# Reshaping a minibinder against a Mesorhizobium DUF6894 protein

The target is a DUF6894 domain-containing protein from an unclassified Mesorhizobium.

Target sequence: MVRDVRATMTIYYFDVEENGELTPDRAGVECTDFNHAKKEAVRAIVDMTRDALPDGDHHELQLTVRDKSGAVVLEVTLNFDARSGSR

Starting binder: MPGMVSKLEIEKLPDGSTDLFFEPKSLEGMLEVMEALADFPGDRLEINIEKLSENRFRFTVTDRFPALTDYARVLSFARKLAKKFGVELKEIPN

Predicted complex (target, then binder):
Amino acid sequence: MVRDVRATMTIYYFDVEENGELTPDRAGVECTDFNHAKKEAVRAIVDMTRDALPDGDHHELQLTVRDKSGAVVLEVTLNFDARSGSR
Amino acid sequence: MPGMVSKLEIEKLPDGSTDLFFEPKSLEGMLEVMEALADFPGDRLEINIEKLSENRFRFTVTDRFPALTDYARVLSFARKLAKKFGVELKEIPN
């Protein structure tokens, strides 16, 4: 019994910018659909925030999800500053 | 997720934008709110989370939507958050 390996997966690219340093995603991630890609983006943001916040320093994170055509389909930005904020 | 968030407030601004404010009690509470973003409806989003003070954050969705639908969508999401965290959603009048 062989699975149909042509089951639809959609590739998305997850570019990360952390404190001004951009890491483009060259490989991409295969997802079942956009909602899957959104969950992966959220998980990545959560993991990176968890890893960064014990230091108490500035944390600026932007995650950009692009589809195969290069179009941006989701952008999440976080701006933490343990010493200051605006109202 | 009761006990992780102490306050949840929504405000529709005069320019048609919508702000959602949340006050997590801990890093874990903040991360749980962030994980809930996966349930925010929409296909082409620009989402911003900005820390306003030690324990108060602003969530906005900008740029890729008709302005008309942002409040209803944010309100629906905020009501789900309020239920998830066992906190009362307060609508700020304007």
């Amino acid at each position: 019994m062989v699975r149909d390996v042509r089951a639809t997966m959609t590739i998305y690219y997850f570019d990360v910018e952390e404190n001004g340093e951009l890491t483009p995603d060259r490989a991409g991630v295969e997802c079942t659909d956009f909602n899957h890609a959104k969950k992966e983006a959220v998980r990545a943001i959560v993991d990176m925030t968890r890893d960064a916040l014990p230091d108490g320093d500035h944390h600026e994170l932007q995650l950009t999800v692009r589809d195969k055509s290069g179009a941006v389909v989701l952008e999440v930005t976080l701006n933490f500053d343990a010493r200051s904020g605006s109202r | 997720m009761p006990g992780m968030v102490s306050k949840l407030e929504i405000e529709k601004l005069p320019d048609g934008s919508t702000d959602l404010f949340f006050e997590p009690k801990s890093l874990e509470g903040m991360l749980e709110v962030m994980e809930a973003l996966a349930d925010f409806p929409g296909d082409r989003l620009e989402i911003n989370i900005e820390k306003l003070s030690e324990n108060r954050f602003r969530f906005t969705v900008t740029d890729r939507f008709p302005a008309l639908t942002d409040y209803a969508r944010v309100l629906s999401f905020a009501r789900k958050l309020a239920k998830k965290f066992g906190v009362e959603l307060k609508e700020i009048p304007n």

Nothing here is measured in a lab: structures and outcomes alike are computed predictions.

## Binder strands near target F80 and T77

The first candidate is F57A, on the binder's fourth strand, where the phenylalanine rests against target F80. This variant is predicted to bind more weakly than the baseline, meaning the best design so far, currently the starting one. Alanine keeps no steady contact with the target, probably because it is too short to reach F80.

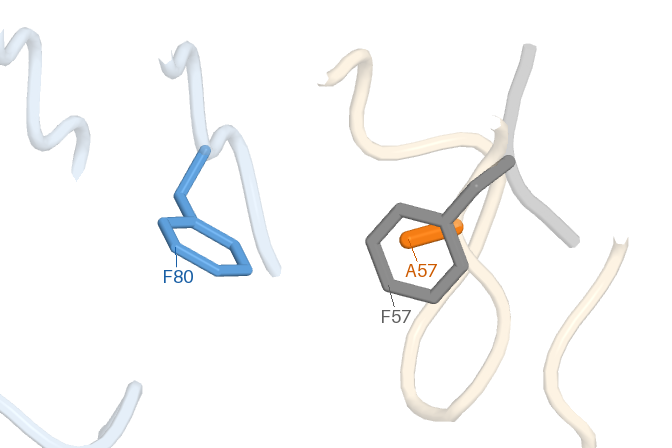
F57A beside target F80, with the old side chain in gray, the new one in orange and the target's residues in blue. Here and below, any dashes link polar atoms that lie close in one sampled model; the discussion ignores those that don't recur across predictions.

N48L changes a third-strand asparagine that only grazes target T77. The short version: likely no change in binding. Leucine does settle against T77, but the added contact seems to count for little, and the baseline stays.

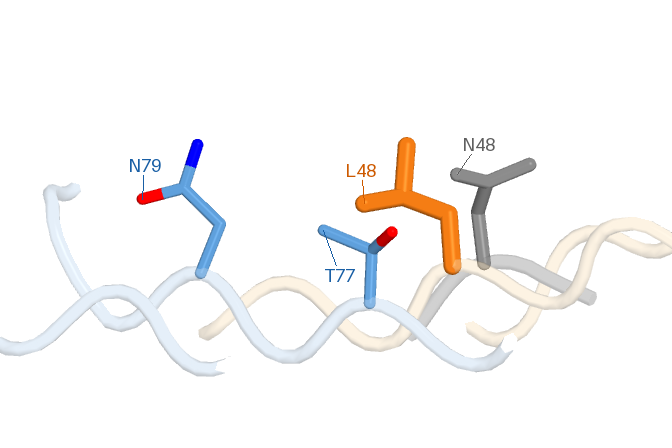
N48L with target T77 and N79.

## Where the helices meet

L31F swaps a leucine in the binder's first helix that touches target T49 and R50. The modeled complex suggests that this tightens binding, and L31F joins the baseline. The ring keeps both contacts and also reaches target V46 and L53, so it probably buries more of this helix's greasy surface.

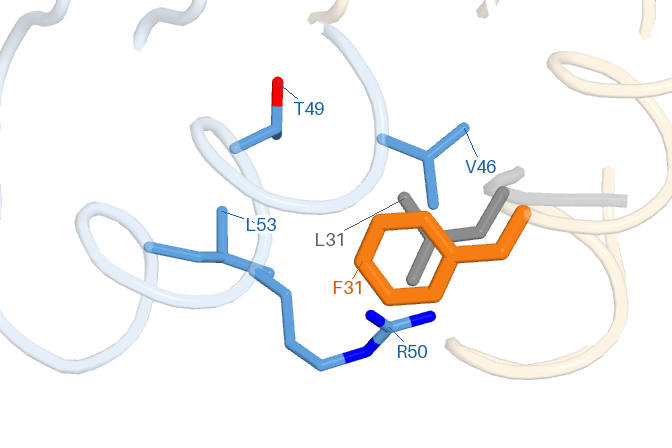
L31F with target V46, T49, R50 and L53.

F31Q replaces that ring, which spans the patch from target V46 to L53, with glutamine. Following this swap, the target is expected to be bound far worse than by the baseline. Glutamine holds on to V46 alone, and its polar amide is presumably poor cover for hydrophobic side chains.

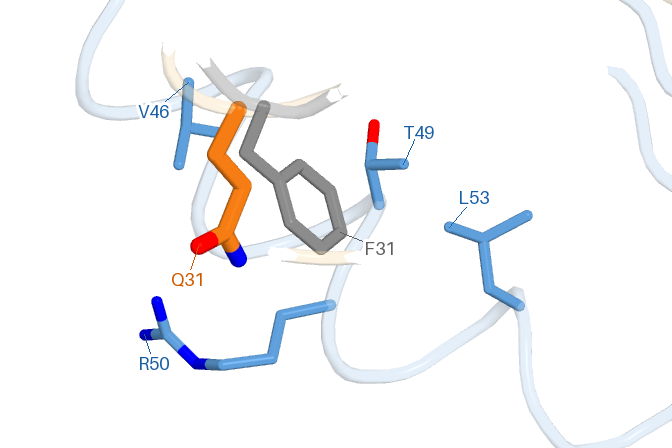
F31Q with target V46, T49, R50 and L53.

## Along the paired strands

The binder's third strand pairs with a target strand through backbone hydrogen bonds. L45E alters a residue that bonds this way to target E75 and T77. With this modification, predicted affinity falls steeply. The glutamate forms a salt bridge with target K38, but the binder shifts, and the backbone partners become target V73 and E75. A charge here seems to upset the pairing more than the salt bridge can repay.

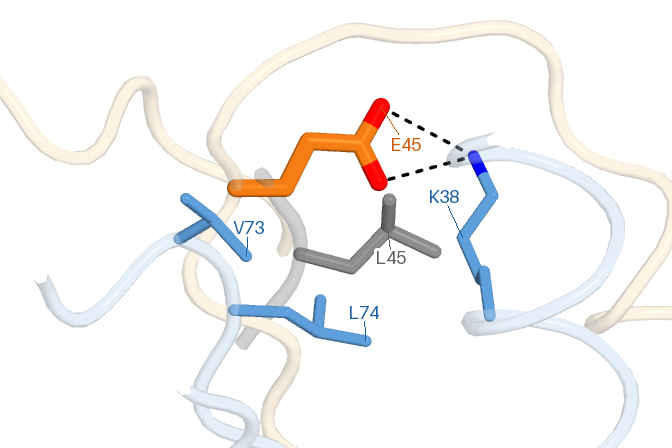
L45E with target K38, V73 and L74, the old binder laid onto the new pose.

Further along is I49H. The isoleucine nestles against target L78 and F80, while its backbone bonds to target N79 and D81. For this variant, the modeled interface binds far worse. Histidine retains F80 and N79 but loses L78 and D81, and binder K51 loses its backbone bonds to the target too. A flat, polar ring probably fits badly enough to loosen this end of the pairing.

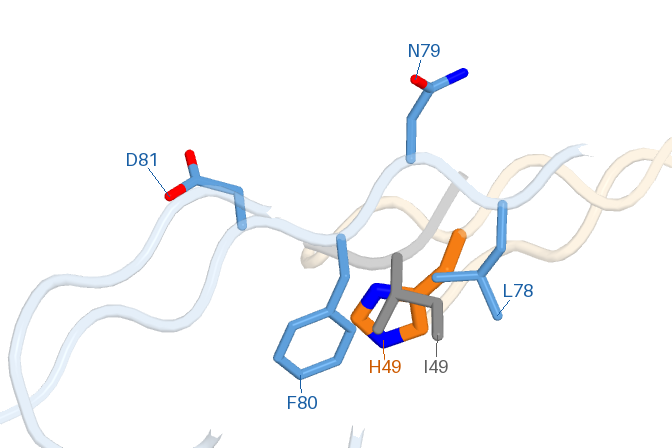
I49H with target L78, N79, F80 and D81.

R44A trims an arginine that lies against target E75, forms a salt bridge with it and hydrogen-bonds to the backbone of target V72. The variant is computed to be a weaker binder than the baseline. Alanine merely brushes target V73, so the missing charge pair and hydrogen bond are the likely cost.

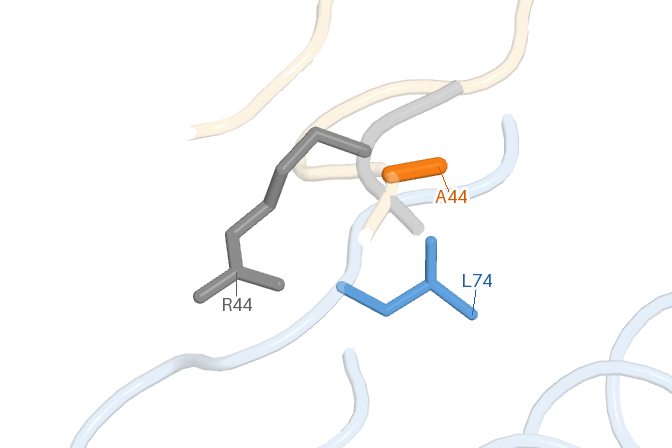
R44A with target L74, the old binder laid onto the new pose.

I49T puts threonine in place of the isoleucine that touches target L78 and F80. In short: likely much worse binding. Threonine keeps the backbone bonds to target N79 and D81 and still meets F80, but like histidine it loses L78. Together, the two swaps suggest that this position needs hydrophobic bulk as well as backbone pairing.

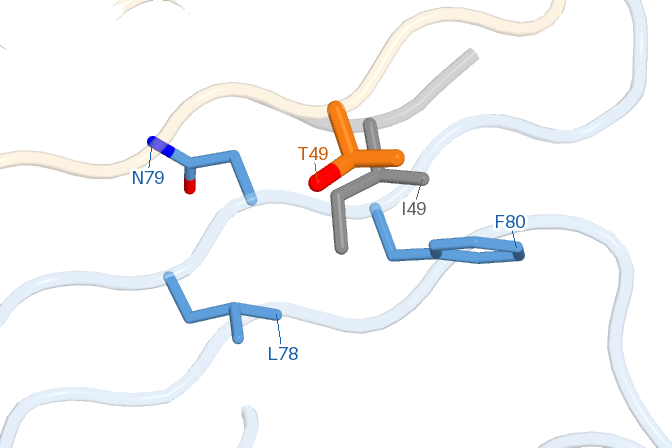
I49T with target L78, N79 and F80.

I47A shortens another isoleucine, which leans on target V76 and L78 and makes backbone bonds to target T77 and N79. The modeled complex points to tighter binding, so the baseline now carries L31F+I47A. Alanine keeps the backbone bonds and gives up the side-chain contacts. Meanwhile, binder M30 and M34 gain contact with target F80 and binder L37 with target V42, though some contacts go, including binder F31's with target T49. Less bulk may let the binder's helix seat more comfortably.

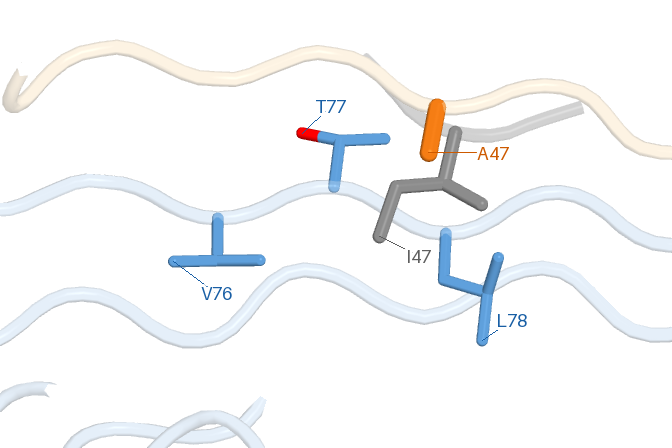
I47A with target V76, T77 and L78.

## Around target F80 and out to the binder's loops

F57Y adds a hydroxyl to the ring that rests on target F80. After this swap, the target is predicted to be held far less well than by the baseline. Tyrosine still touches F80, but binder D43 and R44 lose some of their contacts with the target. The hydroxyl may be hard to accommodate in a nonpolar spot, though the local contacts don't show why.

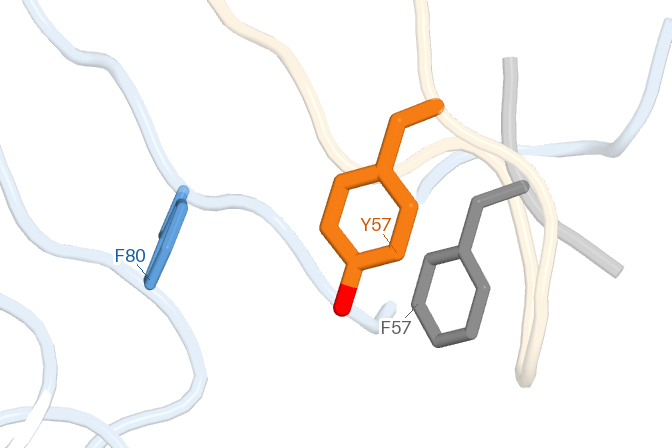
F57Y with target F80.

M1E changes the binder's first residue, which has no lasting contact with the target. With the binder so modified, computed affinity holds steady. Glutamate finds no partner either, as expected away from the interface, and the swap is not kept.

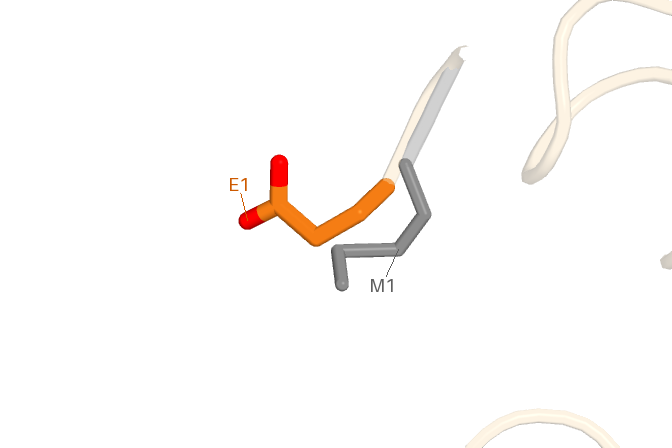
M1E, with no target residue close enough to be drawn.

E50Y replaces a third-strand glutamate that just skims target D81. This variant's interface is predicted to bind worse. Tyrosine lies against D81, while binder R44 loses its packing with target V72 and its hydrogen bond to target V73. Those losses may outweigh the gain, although their link to the swap is unclear.

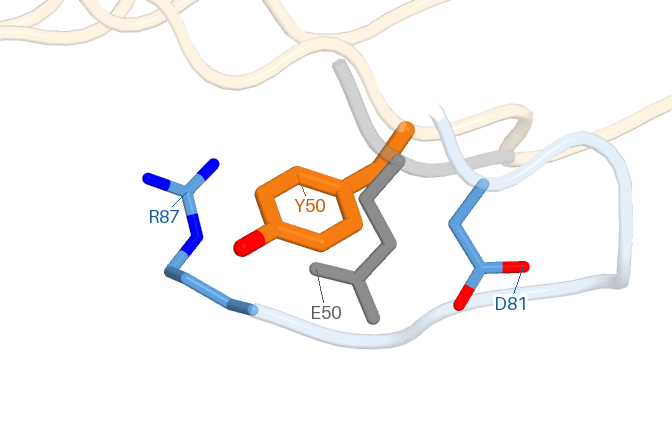
E50Y with target D81 and R87.

F57L trades the ring beside target F80 for a smaller hydrophobic side chain. The variant is predicted to be a much weaker binder than the baseline. Leucine makes no steady target contact, and binder M30 and M34 also come away from F80. Taken with alanine and tyrosine, this suggests that the site needs both phenylalanine's reach and its nonpolar tip.

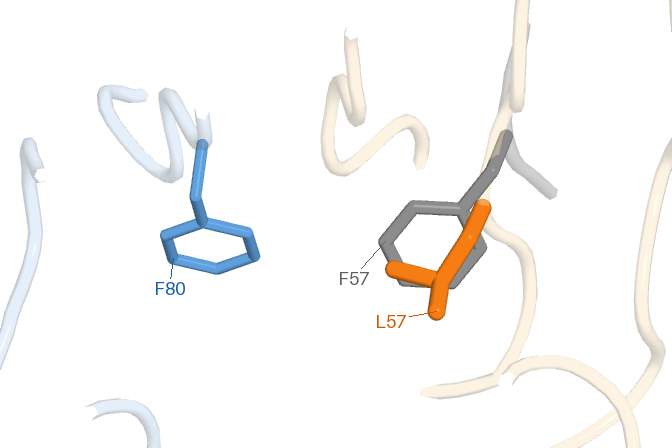
F57L with target F80.

L68S alters a loop leucine that does not consistently touch the target. The short version: binding is likely unchanged. Serine makes no steady contact either, and some reshuffled contacts elsewhere seem to have no net effect. The baseline keeps its leucine.

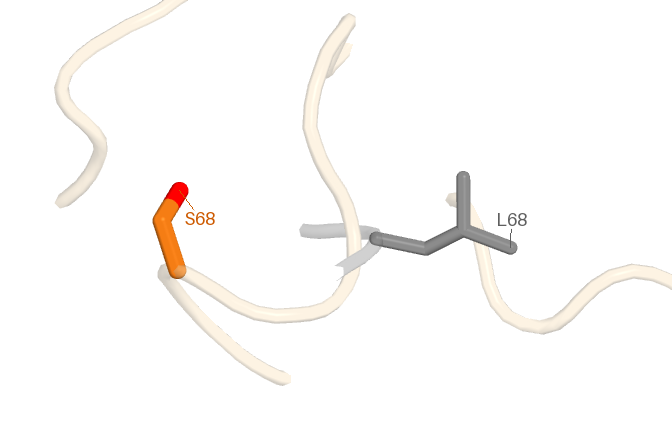
L68S, the old binder laid onto the new pose, with no target residue close enough to be drawn.

## Across the strand and helix contacts

E46T swaps a third-strand glutamate that sits against target T77. The modeled complex suggests about the same binding as the baseline, which stays as it is. Threonine makes the same contact, so the negative charge appears dispensable here.

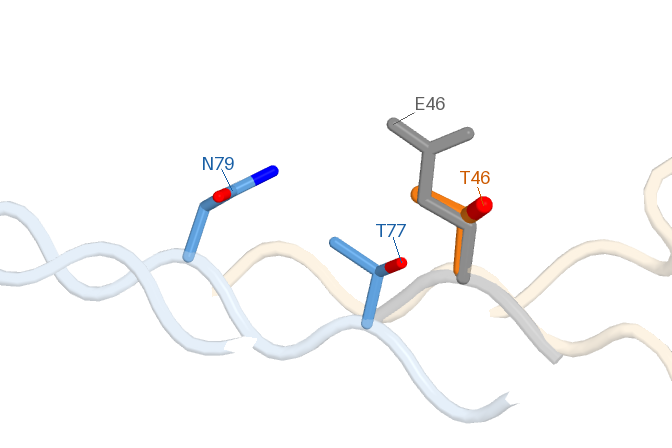
E46T with target T77 and N79.

F31Y adds a hydroxyl to the helix phenylalanine, which now covers target V46, R50 and L53. Following this swap, the target is expected to be bound far worse. Tyrosine touches the same residues, so those contacts don't explain the drop. Burying a hydroxyl without a partner is one possible cause, and binder M34 also loses touch with target F80.

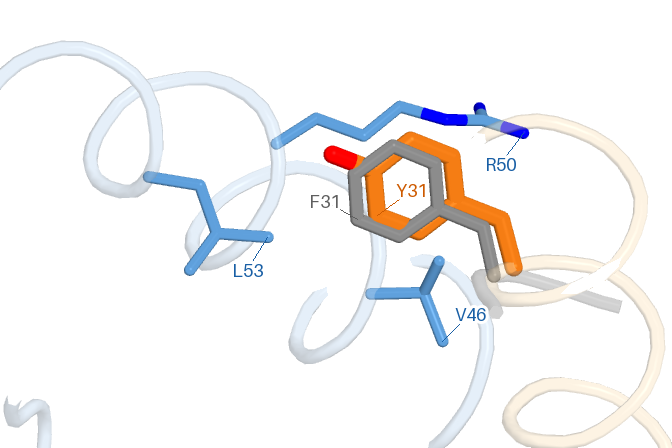
F31Y with target V46, R50 and L53.

R44Y replaces the arginine that forms a salt bridge with target E75 and now hydrogen-bonds to the backbones of target V72 and V73. With this change, predicted affinity falls sharply. Tyrosine lies against target K38 and L74 instead, the binder shifts, and binder D43 loses its backbone bond to E75. As with alanine, the likely problem is the loss of arginine's polar links.

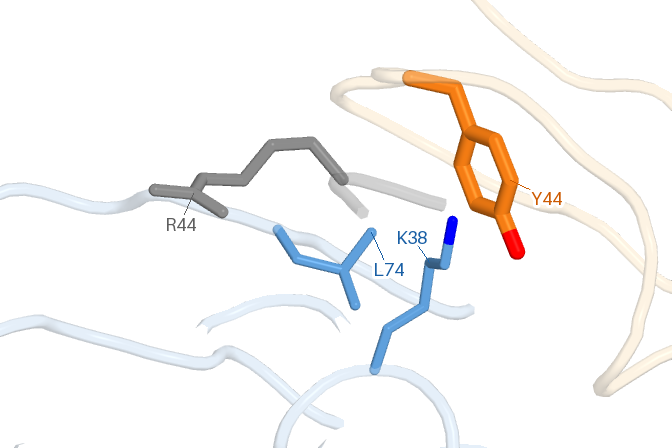
R44Y with target K38 and L74, the old binder laid onto the new pose.

## The whole interface

The best design carries L31F+I47A and is predicted to bind far better than the start, with a confidently modeled interface.

Final binder: MPGMVSKLEIEKLPDGSTDLFFEPKSLEGMFEVMEALADFPGDRLEANIEKLSENRFRFTVTDRFPALTDYARVLSFARKLAKKFGVELKEIPN

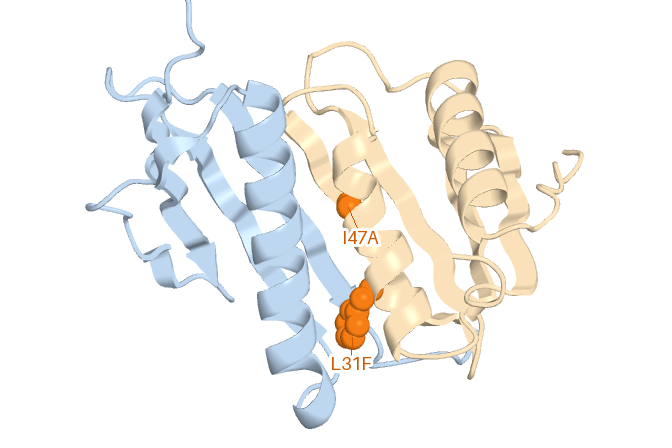
The final complex, with the target in pale blue, the binder in pale orange and the side chains that differ from the start as orange spheres.

The predictions favor a binder that pairs its third strand with the target's backbone from E75 to D81 and lays a hydrophobic helix face over target V42, V46, T49 and L53. On the binder, they favor phenylalanine at 31 to cover the target helix, phenylalanine at 57 to meet target F80, and isoleucine at 49 against target L78 and F80. Binder position 44 does best with arginine, which engages target E75 and the nearby backbone. At binder position 47, a small alanine is preferred to isoleucine, even though it touches less.

The predictions argue against polar side chains at binder positions 31, 49 and 57, down to the single hydroxyl that tyrosine adds to either phenylalanine. They also disfavor a smaller residue at 57, glutamate at 45, tyrosine at 50 and giving up the arginine at 44. Binder positions 1, 46, 48 and 68 tolerate the swaps tried, with no predicted gain.